# Side-chain substitutions in a minibinder against the DNA polymerase III epsilon subunit

The starting design was a helical minibinder of 75 residues that lay with its second and third helices against the epsilon subunit of DNA polymerase III from Desulfovibrionaceae.

Target sequence: MTVLSGLLGRFSRRLSPAQPHALLAAHRAAQAGRDPQALLDDLQFVAVDTELTGLDPRRDAVVSVAAVRLRGLSIVAGETYATLVRPDRDVPHNASLIHRLTAAALESAPPMAEVLAGLLDFIGPAVIVGHHVDLDMAFFNAASCRYFGGELASPCIDTLRLAMAYEEKRLTLEGGGDIEQAGYTLPALCRRYHLPSFAAHDARHDALAAAYLFLYLAKKLSRGRPLPLAGLWRAGRLWWM

Starting binder sequence: MEKLLEEFVEELEKIAKEGLEKGLTRKQIYEANFQELLPFVSKVDNPEDKDKLFFYFHKAMPKVKEIIEEYERKQ

The predicted pose of the binder on its target:
């Protein structure tokens, strides 16, 4: 065996984009099994939220992840995934104050690769939902490319986009007008729609709030009728999907 | 603030037109537009102004989609 052959073997084992990790392959297989004609009532959803040290997936880190399962257009009690994440980069002191997380707690937390592996397993065949979820997905995909050799396969629905679509539809039916240009934060929308919410303390509460918001908007946009995923897709999908 | 938001939306449309000229895919153009949003949000301290930037990003994307589709019809 030549020195070059040994070196190439080592790089191949570092999970290049052409050879995805077995966990990512299993995730993609679970996602491929979803019936494209399934009604929302028959689908699983996972509402996700993260706590981040900043907005740049190349420089900043995930410090907390939470996910809550929805089935039959209902929150499934006790089916949650929540963990702190040991950052793979230095965390600025002021970012820790924003999240109220101690350096000691983060240092003892599982690393991002382990957290993402658990999250992929928890998602299974589910559709991802979340508020501003394109940001969360940017971090998850950056990590997945780094550790597993590719992006997640889950379709994603953004509750911000669903809320904008619902408000535009509602105003059109009421004789026109422009939707509000602000007040689309998760807490603000929960207040507007009189949904259960708590003061933001951790990712678990925000994932749960996003789940309630999704259920409200899905019912409003479907007008209570059975609807396939395609019925929400154009309104709620991430733009690059 | 209103002027800044107009400049932001114009920049998103510019990125789409330049990306198409350089042969970028639809996905690459949308990703580039999302990447442009992030520095703007980072520069703004007020949470309400951050909320407006996210709102305007999603409000501008139908026009970006039209730009892409028009270019593709001419090819």

On helix 2, binder Y30 and F34 lay against target W240, with F34 also reaching D134 and L135. On helix 3, binder D51 hydrogen-bonded to the backbone of the target loop G183–T185, F55 rested on M164 and the loop around Q181, and H58, M61 and P62 gathered around target W239. All structures and effects described here were computed predictions, and real binding may differ.

## 1. K59→V

With K59→V, predicted binding suffered greatly. In helix 3, binder K59 had lain against target M164 and formed a salt bridge with E168. The variant could not be placed reliably on the target. Valine's short reach, lack of charge and poor fit in helices may each have contributed.

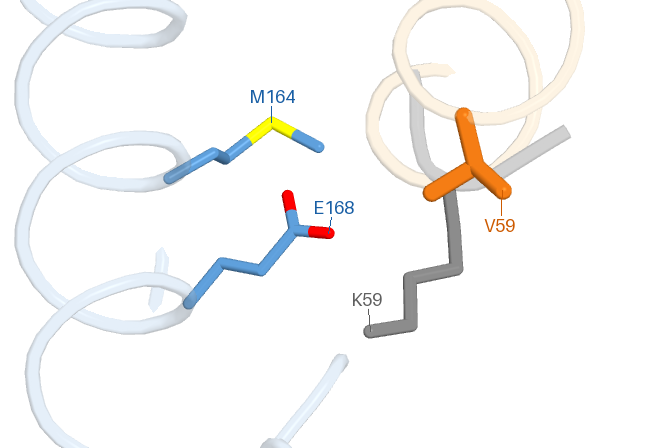
Binder K59→V beside target M164 and E168, with the old side chain gray, the new one orange and target residues blue. Each close-up shows one of several predicted models, with close polar atoms joined by dashes; the text counts only contacts that most of the models share.

## 2. H58→Y

Relative to the current lead, still the starting design, H58→Y weakened computed binding. Tyrosine kept the histidine's packing against target L160, R161 and M164, but hydrogen-bonded to D134 instead of W239. Binder P62 also lost contact with W239, suggesting that the larger ring disturbed the fit around this tryptophan.

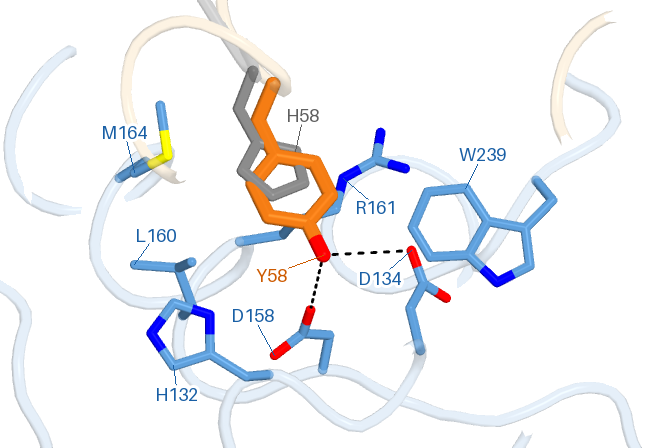
Binder H58→Y among target D134, L160, R161, M164 and W239.

## 3. D51→E/F57→Q

In the modelled complex, the D51→E/F57→Q variant bound less favorably than the current lead. Glutamate still touched target T185 but lost the aspartate's backbone hydrogen bonds, perhaps because it was too long for the loop. Binder residue 57 only grazed the target in either form, although its share of the loss could not be separated.

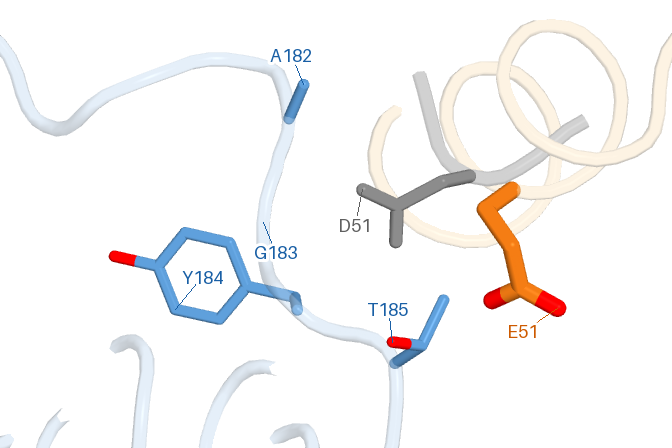
Binder D51→E beside target A182, G183, Y184 and T185.

## 4. F34→M/D51→L

In the case of F34→M/D51→L, predicted binding suffered. Leucine stayed against target Y184 and T185, but its side chain could not hydrogen-bond to their backbone. Methionine gave up the ring's packing on target D134, L135 and W240 and only brushed the surface. Either loss could have been responsible.

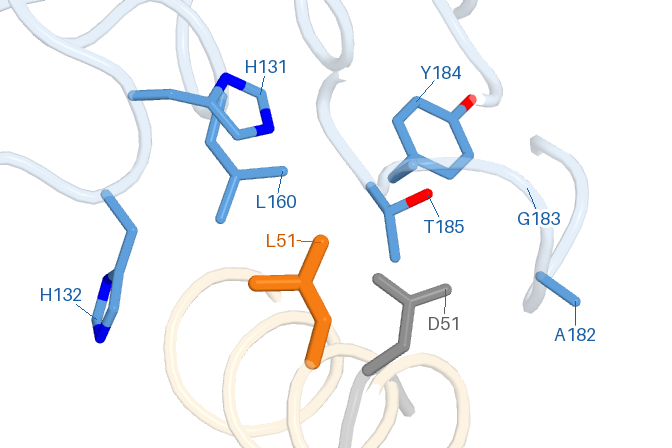
Binder D51→L near target H132, G183, Y184 and T185.

## 5. F34→L/F57→L

For F34→L/F57→L, computed binding deteriorated sharply relative to the current lead. No dependable binding geometry emerged. Binder F34 had been well seated against target D134, L135 and W240, whereas F57 had been marginal. Removing both rings may have cost packing at the interface or within the binder.

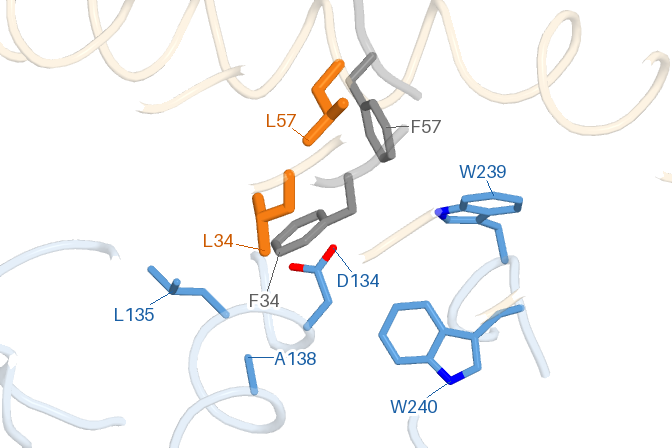
Binder F34→L/F57→L with target D134, L135, A138, W239 and W240.

## 6. E31→M/F34→M

The E31→M/F34→M variant was predicted to bind about as favorably as the current lead, which was retained. Binder M31 removed a negative charge near target E151 and lay against A138 and W240. Binder M34 touched D134 and A138 but left L135 and W240. Relief of repulsion may have offset the loss of the ring.

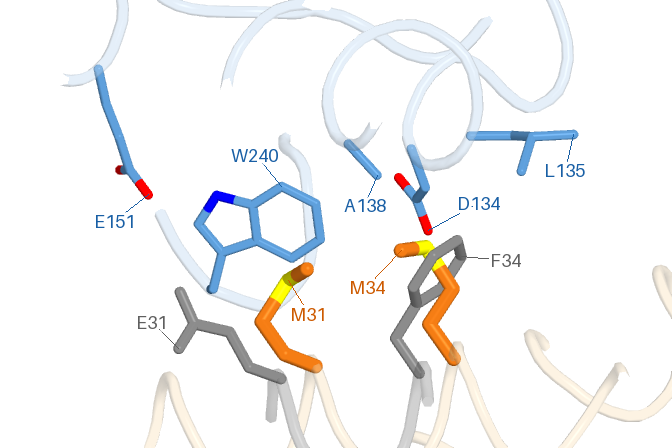
Binder E31→M/F34→M with target D134, L135, A138, E151 and W240.

## 7. K52→D/F55→K

With K52→D/F55→K, expected binding suffered severely, and the binder's placement became uncertain. Binder K52 had touched target A182, while F55 had nestled among M164, I179, E180, Q181 and Y184. Putting a charge in that partly hydrophobic site was plausibly costly, but the charge reversal at 52 may also have mattered.

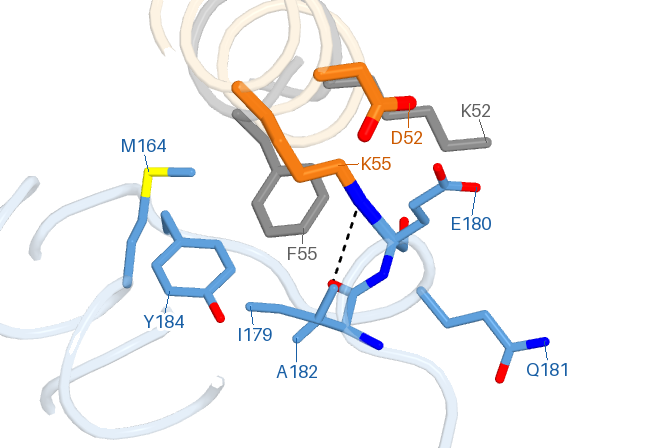
Binder K52→D/F55→K with target M164, I179, E180, Q181, A182 and Y184.

## 8. E31→K/F54→W

Relative to the current lead, E31→K/F54→W improved predicted binding, and both substitutions were carried forward. Lysine turned the like-charge pairing with target E151 into a salt bridge, taking over from binder K27, and touched target F11. Phenylalanine at 54 had met only target H132, whereas tryptophan hydrogen-bonded to it and extended to L135 and L160. Matched charges and fuller packing were both plausible causes, though neither was tested alone.

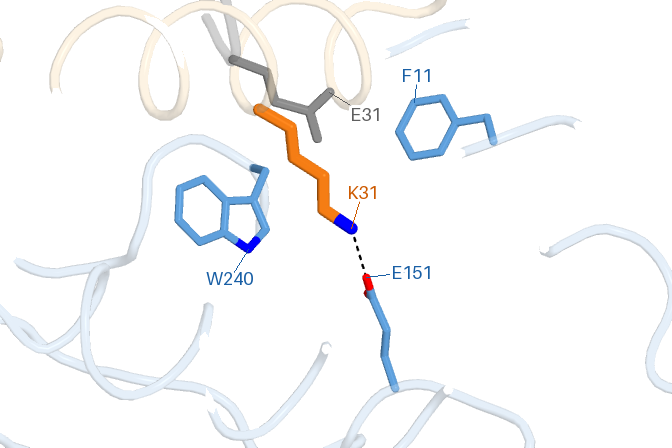
Binder E31→K beside target F11, E151 and W240.

## 9. Y56→R

In the modelled complex, the Y56→R variant bound more favorably than the current lead and replaced it. Arginine in helix 3 kept the hydrogen bond to target Q181 without the tyrosine's packing. A flexible polar residue may suit this loop, but the contacts did not explain the gain.

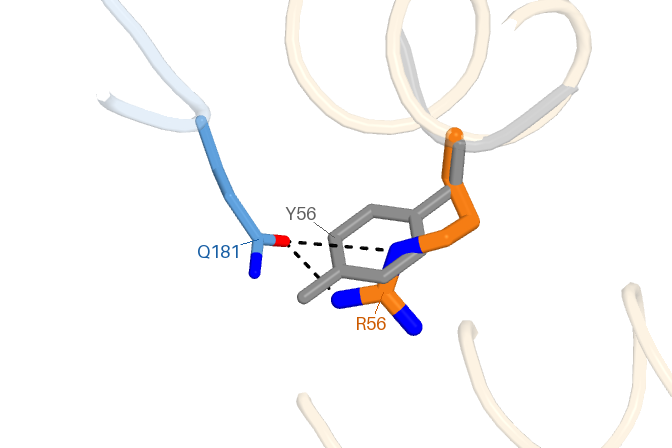
Binder Y56→R beside target Q181.

## 10. K27→R

As for K27→R, predicted binding was essentially unaffected, and lysine was kept. Arginine in helix 2 remained against target W240 and added a salt bridge to E151. Because binder K31 already paired with that carboxylate, a further positive partner probably offered little.

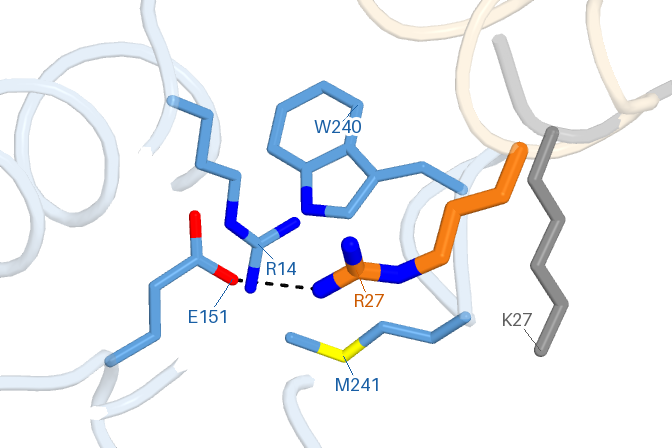
Binder K27→R with target R14, E151, W240 and M241.

## 11. F34→Y

For F34→Y, computed binding deteriorated relative to the current lead. Tyrosine hydrogen-bonded to the backbone of target L135 but lost contact with A138, and binder D51 lost its bonds to target G183 and Y184. Accommodating the hydroxyl may have shifted the binder at a cost that the new bond did not repay.

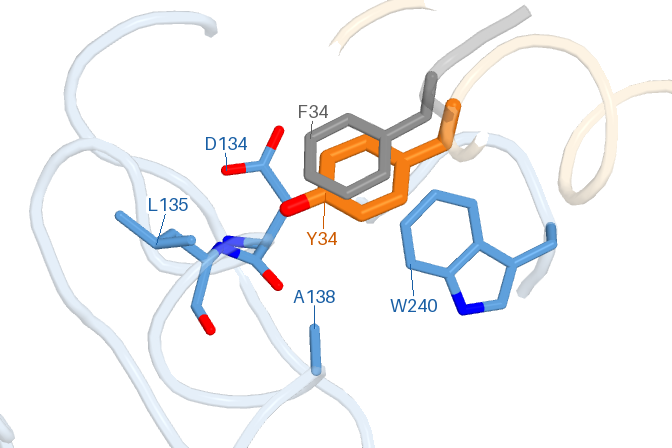
Binder F34→Y among target D134, L135, A138 and W240.

## 12. P62→I

The P62→I variant was predicted to bind less favorably than the current lead. Both residues lay against target W239, so the local contact gave no explanation. Elsewhere, binder F57 left W239 and R56 lost its bond to target Q181, possibly because proline had shaped helix 3 to fit the surface.

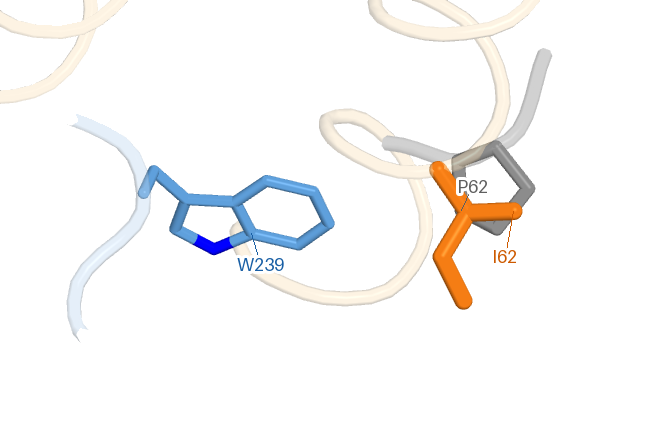
Binder P62→I beside target W239.

## 13. F34→Q

With F34→Q, predicted binding suffered heavily. Glutamine still touched target W240 and hydrogen-bonded to the backbone of D134, but the ring's packing against D134 and A138 was gone. Together with the tyrosine result, this suggested that nonpolar contact mattered more here than an added hydrogen bond.

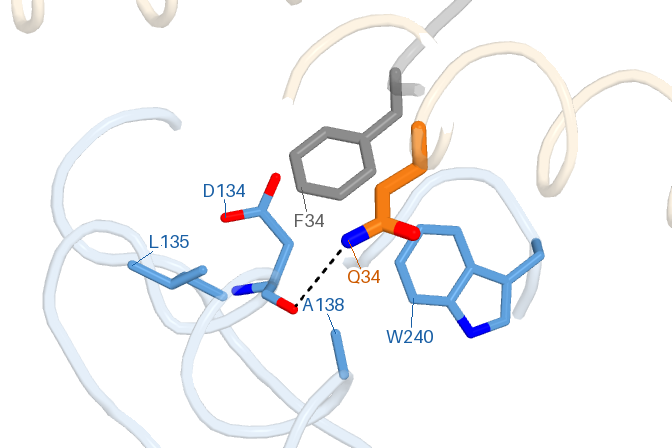
Binder F34→Q among target D134, L135, A138 and W240.

## 14. F55→Y

Relative to the current lead, F55→Y left computed binding about unchanged and was not adopted. Tyrosine stayed against target M164, Q181 and Y184, exchanging contact with I179 and E180 for a hydrogen bond to D178. Binder K59 lost its salt bridge to target E168 but gained contact with M164. The site appeared to accept either ring.

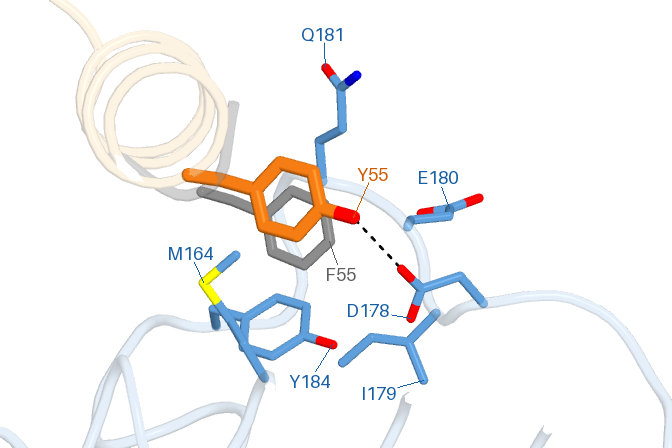
Binder F55→Y with target M164, D178, I179, E180, Q181 and Y184.

## 15. W54→I/P62→I

In the modelled complex, the W54→I/P62→I variant bound far less favorably than the current lead. In that lead, binder W54 had covered target H132, L135 and L160 and hydrogen-bonded to D134. Isoleucine reached only H132, while binder I62 still met target W239. Since P62→I alone had cost less, removing the large indole probably added to the damage.

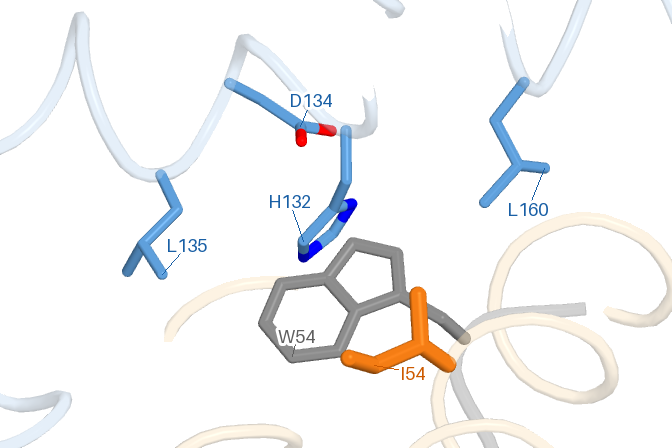
Binder W54→I among target H132, D134, L135 and L160.

## 16. K52→D/H58→L

In the case of K52→D/H58→L, expected binding suffered greatly, and no reliable arrangement of the complex emerged. Leucine could not supply the histidine's hydrogen bond to target W239, and aspartate reversed the charge beside target A182. K52→D had also featured in the large loss of trial 7, so the blame could not be assigned to leucine alone.

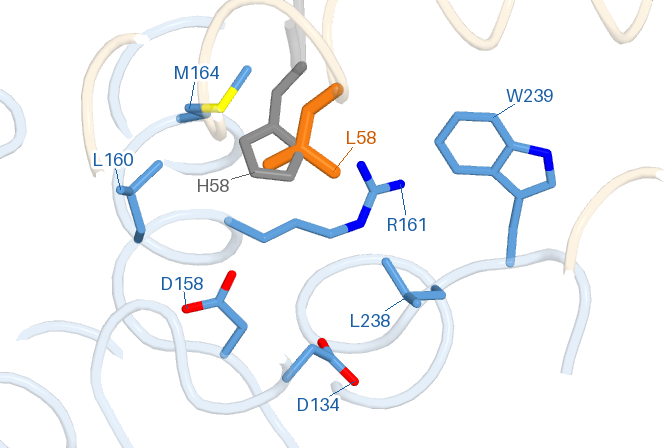
Binder H58→L among target L160, R161, M164 and W239.

## 17. R56→P

For R56→P, predicted binding deteriorated steeply relative to the current lead, leaving the binder without a well-defined position. Proline could not reproduce the arginine's hydrogen bond to target Q181. Lacking a backbone amide hydrogen, it may also have distorted helix 3 next to binder W54 and F55.

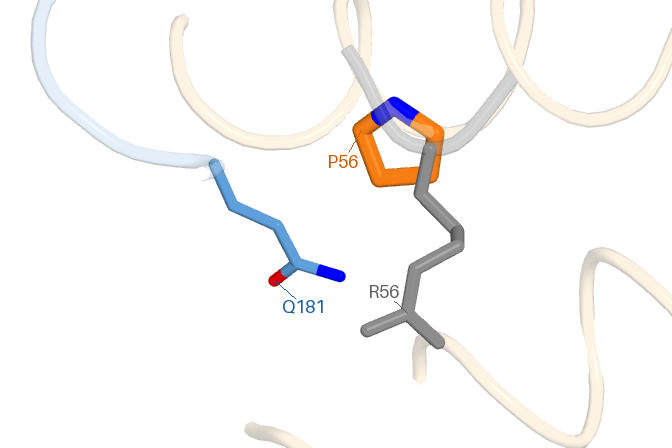
Binder R56→P beside target Q181.

## 18. D51→S

The D51→S variant was predicted to bind more favorably than the current lead and was adopted. Serine kept the backbone hydrogen bonds to target Y184 and T185, while binder E48 took over the bond to G183 and touched A182. Binder E2, on helix 1, also hydrogen-bonded to target Q181. A small, neutral hydroxyl may have let the loop settle more comfortably against the binder.

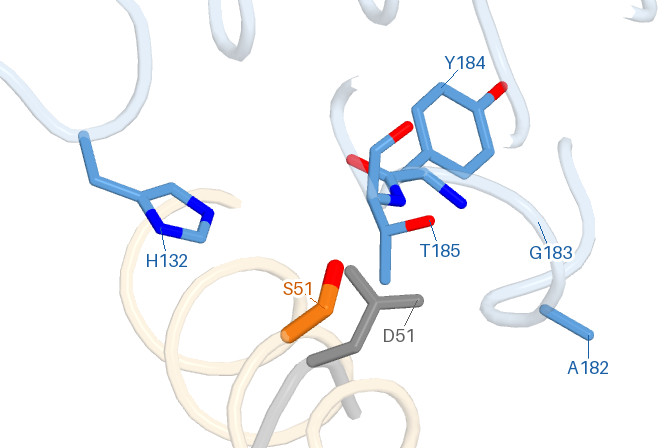
Binder D51→S with target H132, A182, G183, Y184 and T185.

## The best design and the target's preferences

The best design carried E31→K/D51→S/F54→W/Y56→R. Its interface was modelled with confidence, and its predicted binding was far better than that of the starting design.

Final binder sequence: MEKLLEEFVEELEKIAKEGLEKGLTRKQIYKANFQELLPFVSKVDNPEDKSKLWFRFHKAMPKVKEIIEEYERKQ

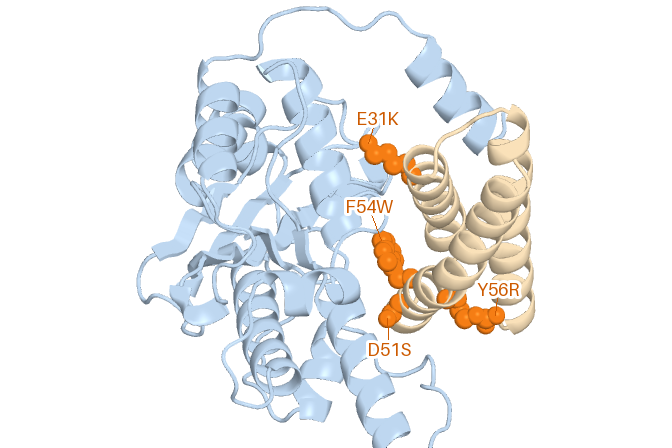
The whole final complex, with the target pale blue, the binder pale orange and side chains that differ from the start as orange spheres.

On binder helix 2, the predictions favored a nonpolar residue at 34, with phenylalanine the best supported, and a positive charge at 31 facing target E151. On helix 3, they favored a short hydrogen-bonding residue at 51 for the target's loop backbone, tryptophan at 54 across target H132, L135 and L160, and phenylalanine or tyrosine at 55. The gain from K31 and W54 was seen only jointly. Further along, they preferred arginine at 56 toward target Q181, lysine at 59 near target E168 and D178, and histidine at 58 and proline at 62 against target W239.

The predictions argued against polar groups at binder position 34, proline at 56, tyrosine at 58, and β-branched residues at 59 or 62. Paired substitutions also cast doubt on glutamate or leucine at 51, aspartate at 52, a smaller residue at 54 and lysine at 55. An added hydrogen bond or salt bridge did not by itself ensure better predicted binding, particularly where it displaced packing or duplicated an existing contact.